# Exploring a nanobody interface with a Pseudomonas DUF3757 protein

Our target was a DUF3757 domain-containing protein from Pseudomonas: MHKLLILSAFTTLAYAGGALADSCPNASDITQKPMGQGFAYTAPGGWSGDNPVADEGDIKSFKFTAVKLNTEVALCDFEGSGPMAGARLALREAKTPDQGDWKDGFCKSGSNNPQDCTFK

Our starting binder was a 116-residue nanobody: EVQLVESGGGQVETGGSLRLSCQASGSPFRPRVTAWFRQRPGKEREFVATIVWEDDKKTYGSSVKGRFTISRDNAKSTVYLQMNSLKPEDTAVYYCYAYGKFFDSWGQGTQVTVSS

Structure prediction before any mutation:
Amino acid sequence: MHKLLILSAFTTLAYAGGALADSCPNASDITQKPMGQGFAYTAPGGWSGDNPVADEGDIKSFKFTAVKLNTEVALCDFEGSGPMAGARLALREAKTPDQGDWKDGFCKSGSNNPQDCTFK
Amino acid sequence: EVQLVESGGGQVETGGSLRLSCQASGSPFRPRVTAWFRQRPGKEREFVATIVWEDDKKTYGSSVKGRFTISRDNAKSTVYLQMNSLKPEDTAVYYCYAYGKFFDSWGQGTQVTVSS
């Protein structure tokens, strides 16, 4: 009886995975913060990563290029126009491929549209 | 994934030389940039050198310019840091970093200790 607290365990979490496919964040939603060298990047949904060789202006050239799904982490790749410009944003959640040209947990986007590569 | 392993660290006297190596393994290694960073005791990690793989452009931190040289060997998937005229303030853990299409990776670090 007492264990009906489990009720509160919130099958609400089931929403996130079951009904709607996810995708990487849009490049325009990435924000940056200076760090001692380079920049840290974040995006809505808990995405984060850093680039220790980045310049402040690199973010303006970011385009989504690919996503890799590993066992415990999803990795969204963004490339910029210079050789050092780019970001790999991580979300520490297990995800599985949904729509897109998935091969071994890897999906590339030629159109730079995150919805080319969806996952759950 | 690309894995980076540094080697060549150790103890050396002031004025001496060391050569660090950073060898990549795991996946095809096609970086856009490789770099060396270091973390001195009690300090934030700081930039040491970069090399851009497309054109071999090299950049150095002001404290090491003229004493350190970055280079690479594509056939061995290896980046080097030649450190000459070493000083006690060069004592640090040295880290290799690589950035390229669909990867970024840090090495585990190698200790360099420069004694008086």

The site combined strands and loops. Target Pro52 and Val53 met binder Phe37 and Tyr97, while the target's Pro83–Met84 loop lay against CDR1 and CDR2, the first two binding loops. From CDR3, Phe102 reached a strand surface around target Phe106.

Numbering runs sequentially along each chain, without an antibody scheme. All structures and binding effects were computed, and none was tested experimentally. Each design was built on the best one so far, the parent.

## R32V and A35Y

With R32V and A35Y in CDR1, predicted binding was far weaker than the parent's. Binder Arg32 had rested on target Pro83 and hydrogen-bonded to the Gly82 and Pro83 backbone, while binder Ala35 had grazed target Val53. The variant could not be placed reliably, and either substitution could have been responsible.

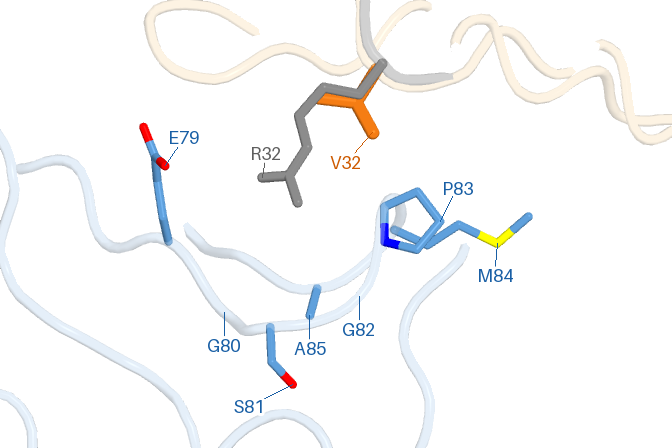
R32V overlaid on the parent's pose near target Gly82 and Pro83, with the old side chain gray, the new one orange and target residues blue. In every panel, a dashed line is a polar contact in that particular model; the text goes by what most predictions agree on, which may be fewer bonds.

## F102E

Introduced into the parent, F102E produced a predicted loss in binding. The CDR3 phenylalanine had lain against target Ala66, Asp77, Phe106 and Lys108, with a backbone hydrogen bond to Arg88. Glutamate kept only the Phe106 contact. A carboxylate probably replaced the broad ring poorly, especially beside acidic Asp77.

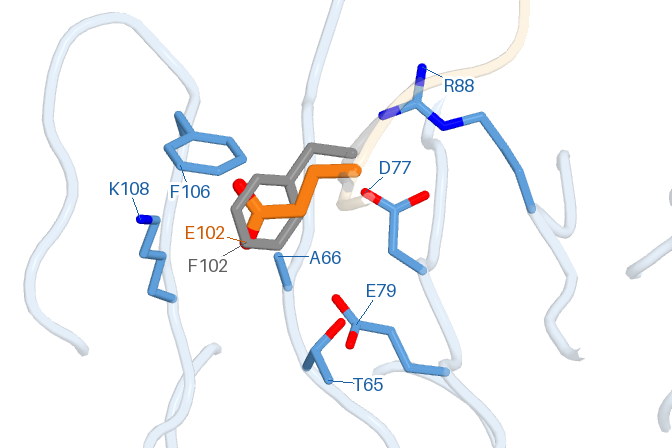
F102E among target Ala66, Asp77, Arg88, Phe106 and Lys108.

## V33I

So here was the deal with V33I: it was predicted to bind far worse. Val33, in CDR1, had nestled against target Pro83 and Met84, and isoleucine left no dependable binding arrangement. It added just one methylene group, which suggested a tight fit.

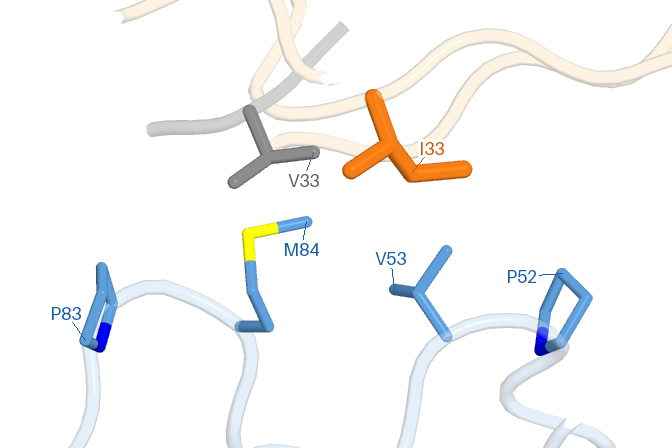
V33I near target Pro83 and Met84.

## D104N

With D104N in CDR3, modelled binding was about the same, and the parent stayed. Aspartate had skimmed target Asp50 and Arg88. Asparagine settled against Arg88, while binder Tyr97 lost contact with target Val53. The negative charge seemed dispensable here.

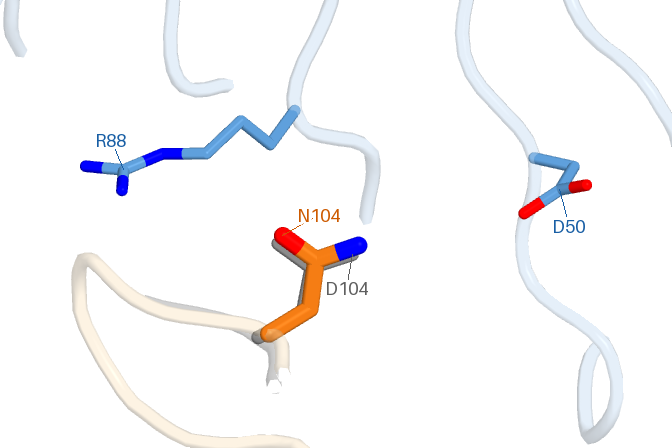
D104N beside target Asp50 and Arg88.

## R32F

On its own, R32F produced a large predicted loss in binding, with no trustworthy placement on the target. A phenyl ring cannot donate hydrogen bonds as arginine does, so this CDR1 position may have lost its hold on the backbone of target Gly82 and Pro83.

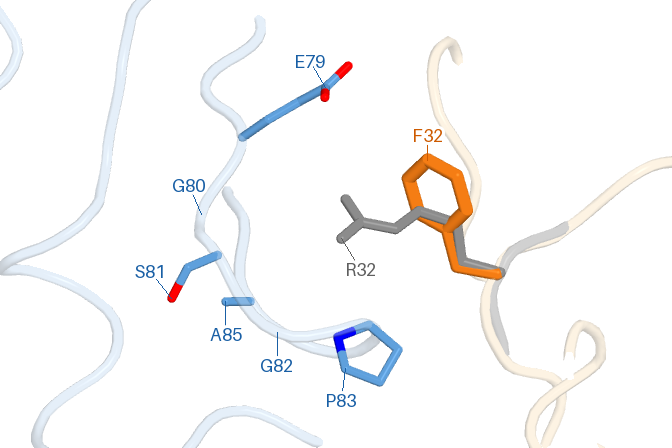
R32F overlaid on the parent's pose near target Glu79, Gly82 and Pro83.

## Y97R

The story with Y97R was that it bound worse in the model. The CDR3 tyrosine had covered target Pro52 and Val53. Arginine instead formed a salt bridge and a hydrogen bond to the backbone at target Asp50, and the binder shifted. Its CDR2 gained contacts, but its Val33 left target Met84 and its Phe37 left target Gln37 and Pro52. The new charge pair apparently did not repay the lost packing.

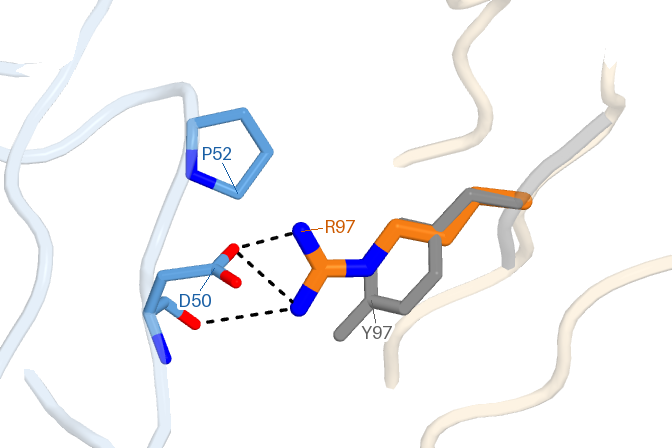
Y97R near target Asp50 and Pro52, with the parent overlaid on the new pose.

## F29Y

With F29Y in CDR1, predicted binding was stronger. Phenylalanine had made no consistent target contact. Tyrosine just reached target Lys108, and binder Phe102 picked up target Thr65. The hydroxyl plausibly offered the lysine a polar partner, although the contact was faint. This design became the parent.

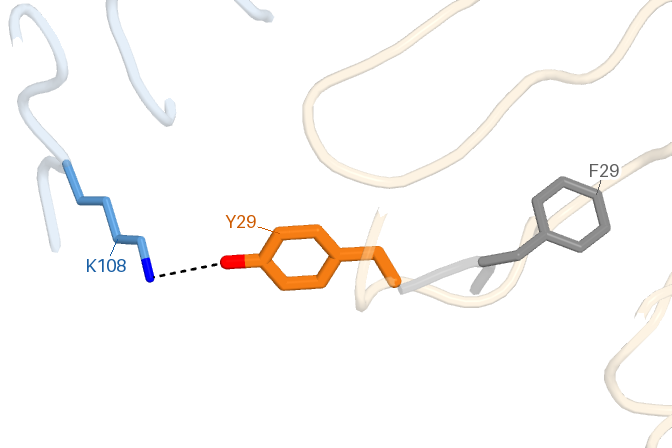
F29Y near target Lys108, with the earlier binder overlaid on the new pose.

## R32S and F102I

Introduced together, R32S and F102I produced a large loss in computed binding and no reliable docking. Serine was probably too short to reach the target's Gly82–Pro83 backbone, and isoleucine lacked the ring that had met target Phe106. Their effects could not be separated.

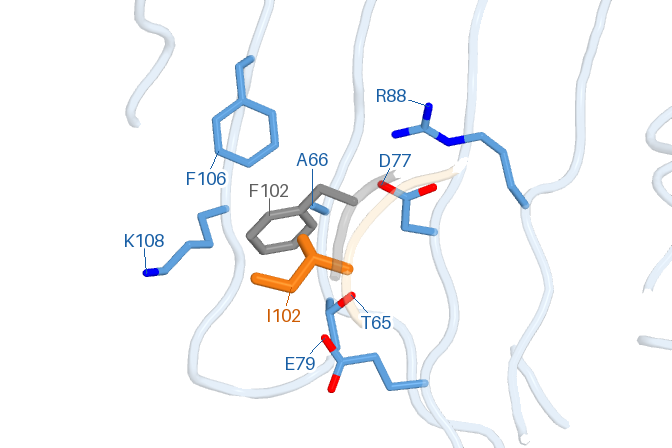
F102I among target Thr65, Ala66, Phe106 and Lys108.

## A35S

As for A35S, it was predicted to bind far worse. Both residues at this CDR1 position only brushed target Val53, and binder Phe102 lost target Thr65. Those small contact changes did not explain so large a drop.

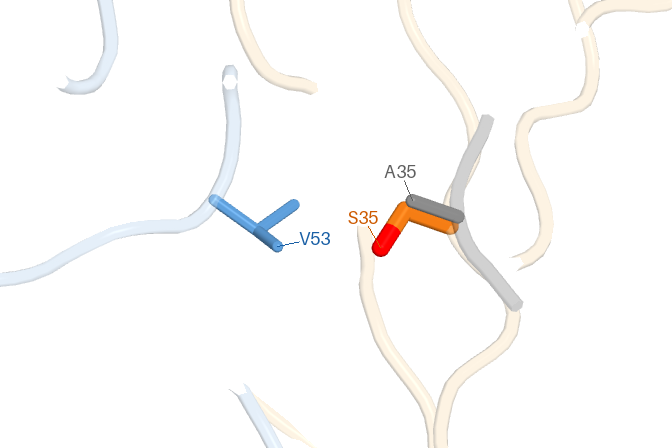
A35S beside target Val53.

## Y97T and F102L

With Y97T and F102L in CDR3, expected binding was far weaker, and the binder's placement was uncertain. Smaller side chains replaced both the ring on target Pro52 and Val53 and the ring beside target Phe106. Lost packing at either patch could have mattered.

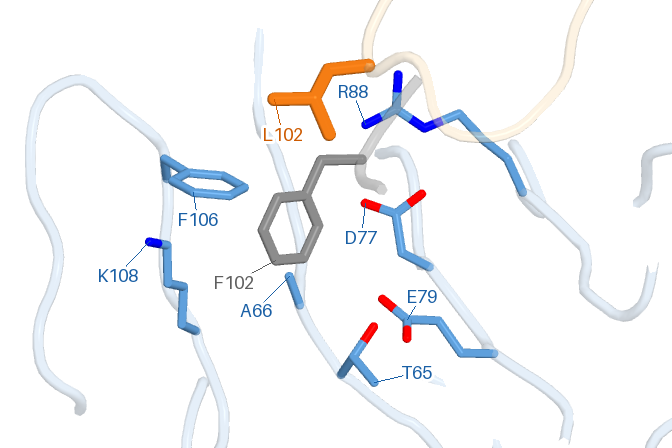
F102L overlaid on the parent's pose near target Ala66, Phe106 and Lys108.

## Y97Q

Put into the parent alone, Y97Q produced a large predicted loss, with no convincing bound structure. Together with the arginine and threonine designs, this suggested that nonpolar target Pro52 and Val53 preferred an aromatic face at binder position 97.

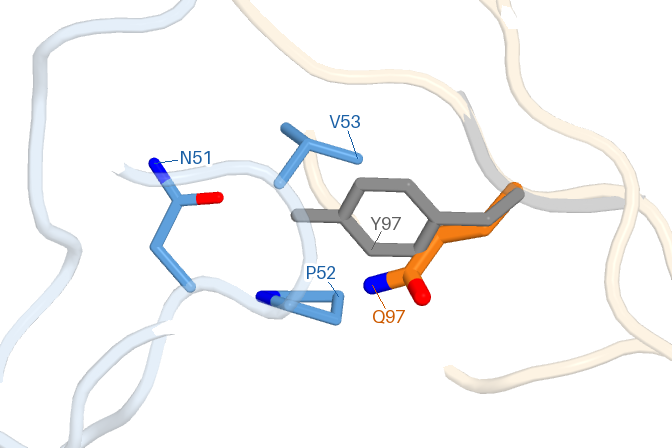
Y97Q overlaid on the parent's pose near target Asn51, Pro52 and Val53.

## K101P and F102Y

Here was the deal with K101P and F102Y: the variant was predicted to bind better. In CDR3, Lys101 had leaned on target Glu79, which proline hardly reached. Tyr102 kept the old ring's contacts apart from target Thr65, along with the backbone hydrogen bond, and binder Asp104 came against target Arg88. Proline may have stiffened the loop, or the hydroxyl may have suited its charged surroundings. Neither substitution was tried alone, and both joined F29Y in the parent.

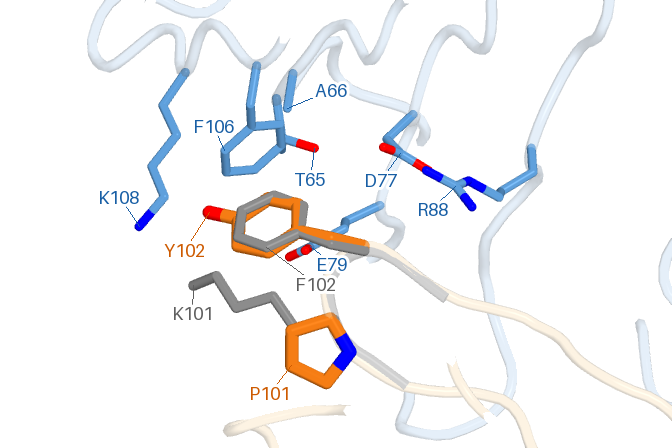
K101P and F102Y near target Glu79, Arg88, Phe106 and Lys108.

## Y102R and D104N

With Y102R and D104N in place, modelled binding was far weaker. Binder Arg102 kept target Phe106 and the backbone bond to Arg88, but lost Ala66 and Asp77 and brought positive charge near Lys108. The parent's hydrogen bond from binder Tyr29 to that lysine disappeared, and binder Asn104 only grazed target Asp50 and Arg88. Since D104N had been neutral in an earlier parent, arginine was the likelier cause.

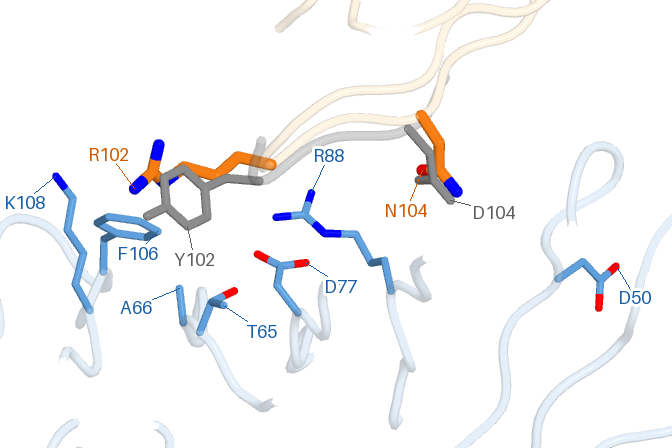
Y102R and D104N near target Asp50, Arg88, Phe106 and Lys108.

## D104W

Introduced into CDR3, D104W produced a large loss in predicted binding. Tryptophan extended aspartate's contact with target Arg88 to Asp77 and Ala87. However, binder Tyr102 lost Asp77, and binder Tyr99 traded packing on target Ala85 and Gly86 for hydrogen bonds to the Pro83 and Met84 backbone. The bulky ring seemed to gain contacts at its neighbours' expense.

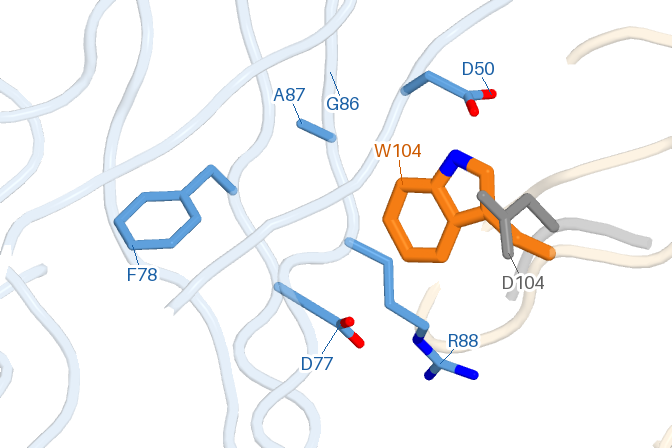
D104W beside target Asp77, Ala87 and Arg88.

## Y99R

The news on Y99R was that it bound better in the model. This CDR3 tyrosine had lain along target Met84, Ala85 and Gly86, hydrogen-bonding to the Ala85 backbone. Arginine rested on target Asn51 instead, while binder Tyr102 lost target Asp77 and binder Asp104 lost target Arg88. The contacts did not explain the gain. Y99R was carried forward.

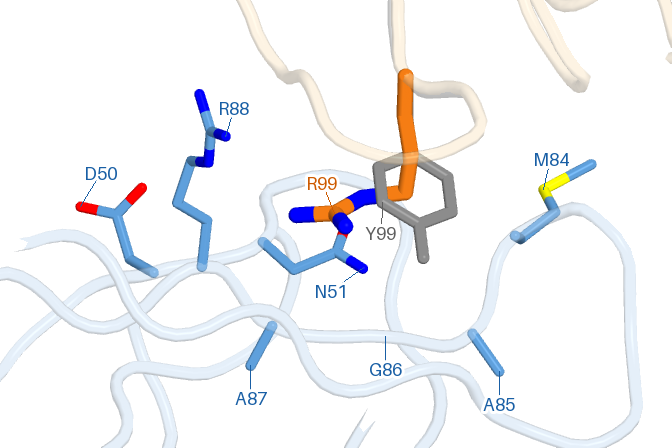
Y99R among target Asn51, Met84, Ala85 and Gly86.

## Y29F and R32K

With Y29F and R32K in CDR1, predicted binding was about the same, so the parent stayed. Phe29 gave up the hydrogen bond to target Lys108, and binder Tyr102 lost target Thr65. Lys32 stayed on target Pro83, exchanging arginine's salt bridge with Glu79 for a hydrogen bond to the Gly82 backbone. Another long, positive side chain thus seemed acceptable, though the substitutions might have offset each other.

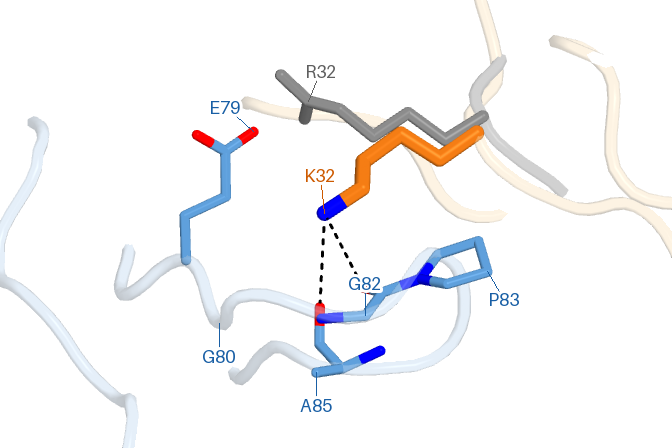
R32K near target Glu79, Gly82 and Pro83.

## R99Q and Y102Q

Together, R99Q and Y102Q produced a large predicted loss in binding, and the binder adopted a different pose. Its Gln99 merely skimmed target Asn51, Gly86 and Arg88, while its Gln102 left the target's Phe106 patch and hydrogen-bonded to Arg92. Losing the ring may have unseated CDR3, but neither substitution was isolated.

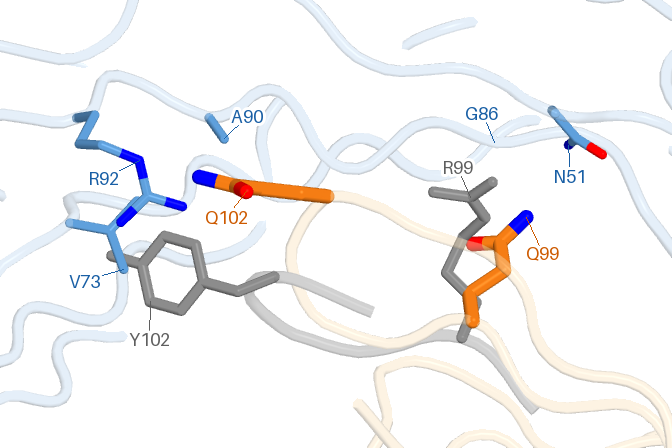
R99Q and Y102Q near target Asn51, Gly86 and Arg92, with the parent overlaid on the new pose.

## What the predictions favored

The best design carried F29Y, Y99R, K101P and F102Y, and was predicted to bind far better than the start, with a confidently modelled interface.

Its sequence was: EVQLVESGGGQVETGGSLRLSCQASGSPYRPRVTAWFRQRPGKEREFVATIVWEDDKKTYGSSVKGRFTISRDNAKSTVYLQMNSLKPEDTAVYYCYARGPYFDSWGQGTQVTVSS

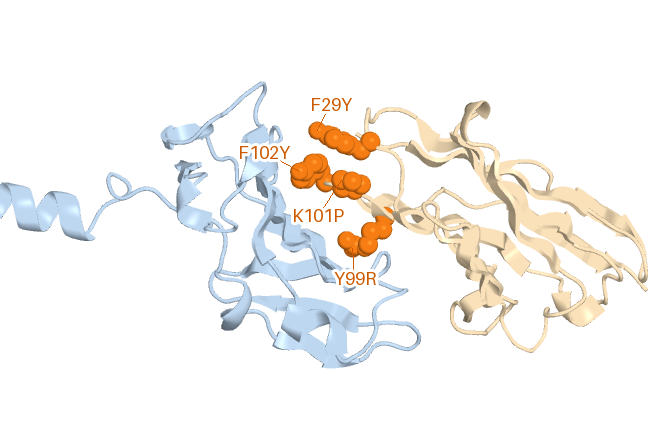
The whole final complex, with the target pale blue, the binder pale orange and side chains that differ from the start as orange spheres.

So what did this target want? The predictions favored aromatic rings at binder position 97, against target Pro52, and at 102, against target Thr65, Ala66, Phe106 and Lys108. They also favored a long, positive hydrogen-bond donor at binder position 32, beside target Glu79 and Pro83. Binder Phe37, Thr50, Val52 and Trp106 supplied further packing but were never varied.

Around that core, the models preferred binder Tyr29 near target Lys108, binder Arg99 near target Asn51, and Pro101 paired with Tyr102 in CDR3. They argued against even slightly enlarging binder Val33 or Ala35, putting tryptophan at 104, or replacing the rings at 97 and 102 with charged or smaller side chains, even when a new salt bridge or hydrogen bond came in exchange.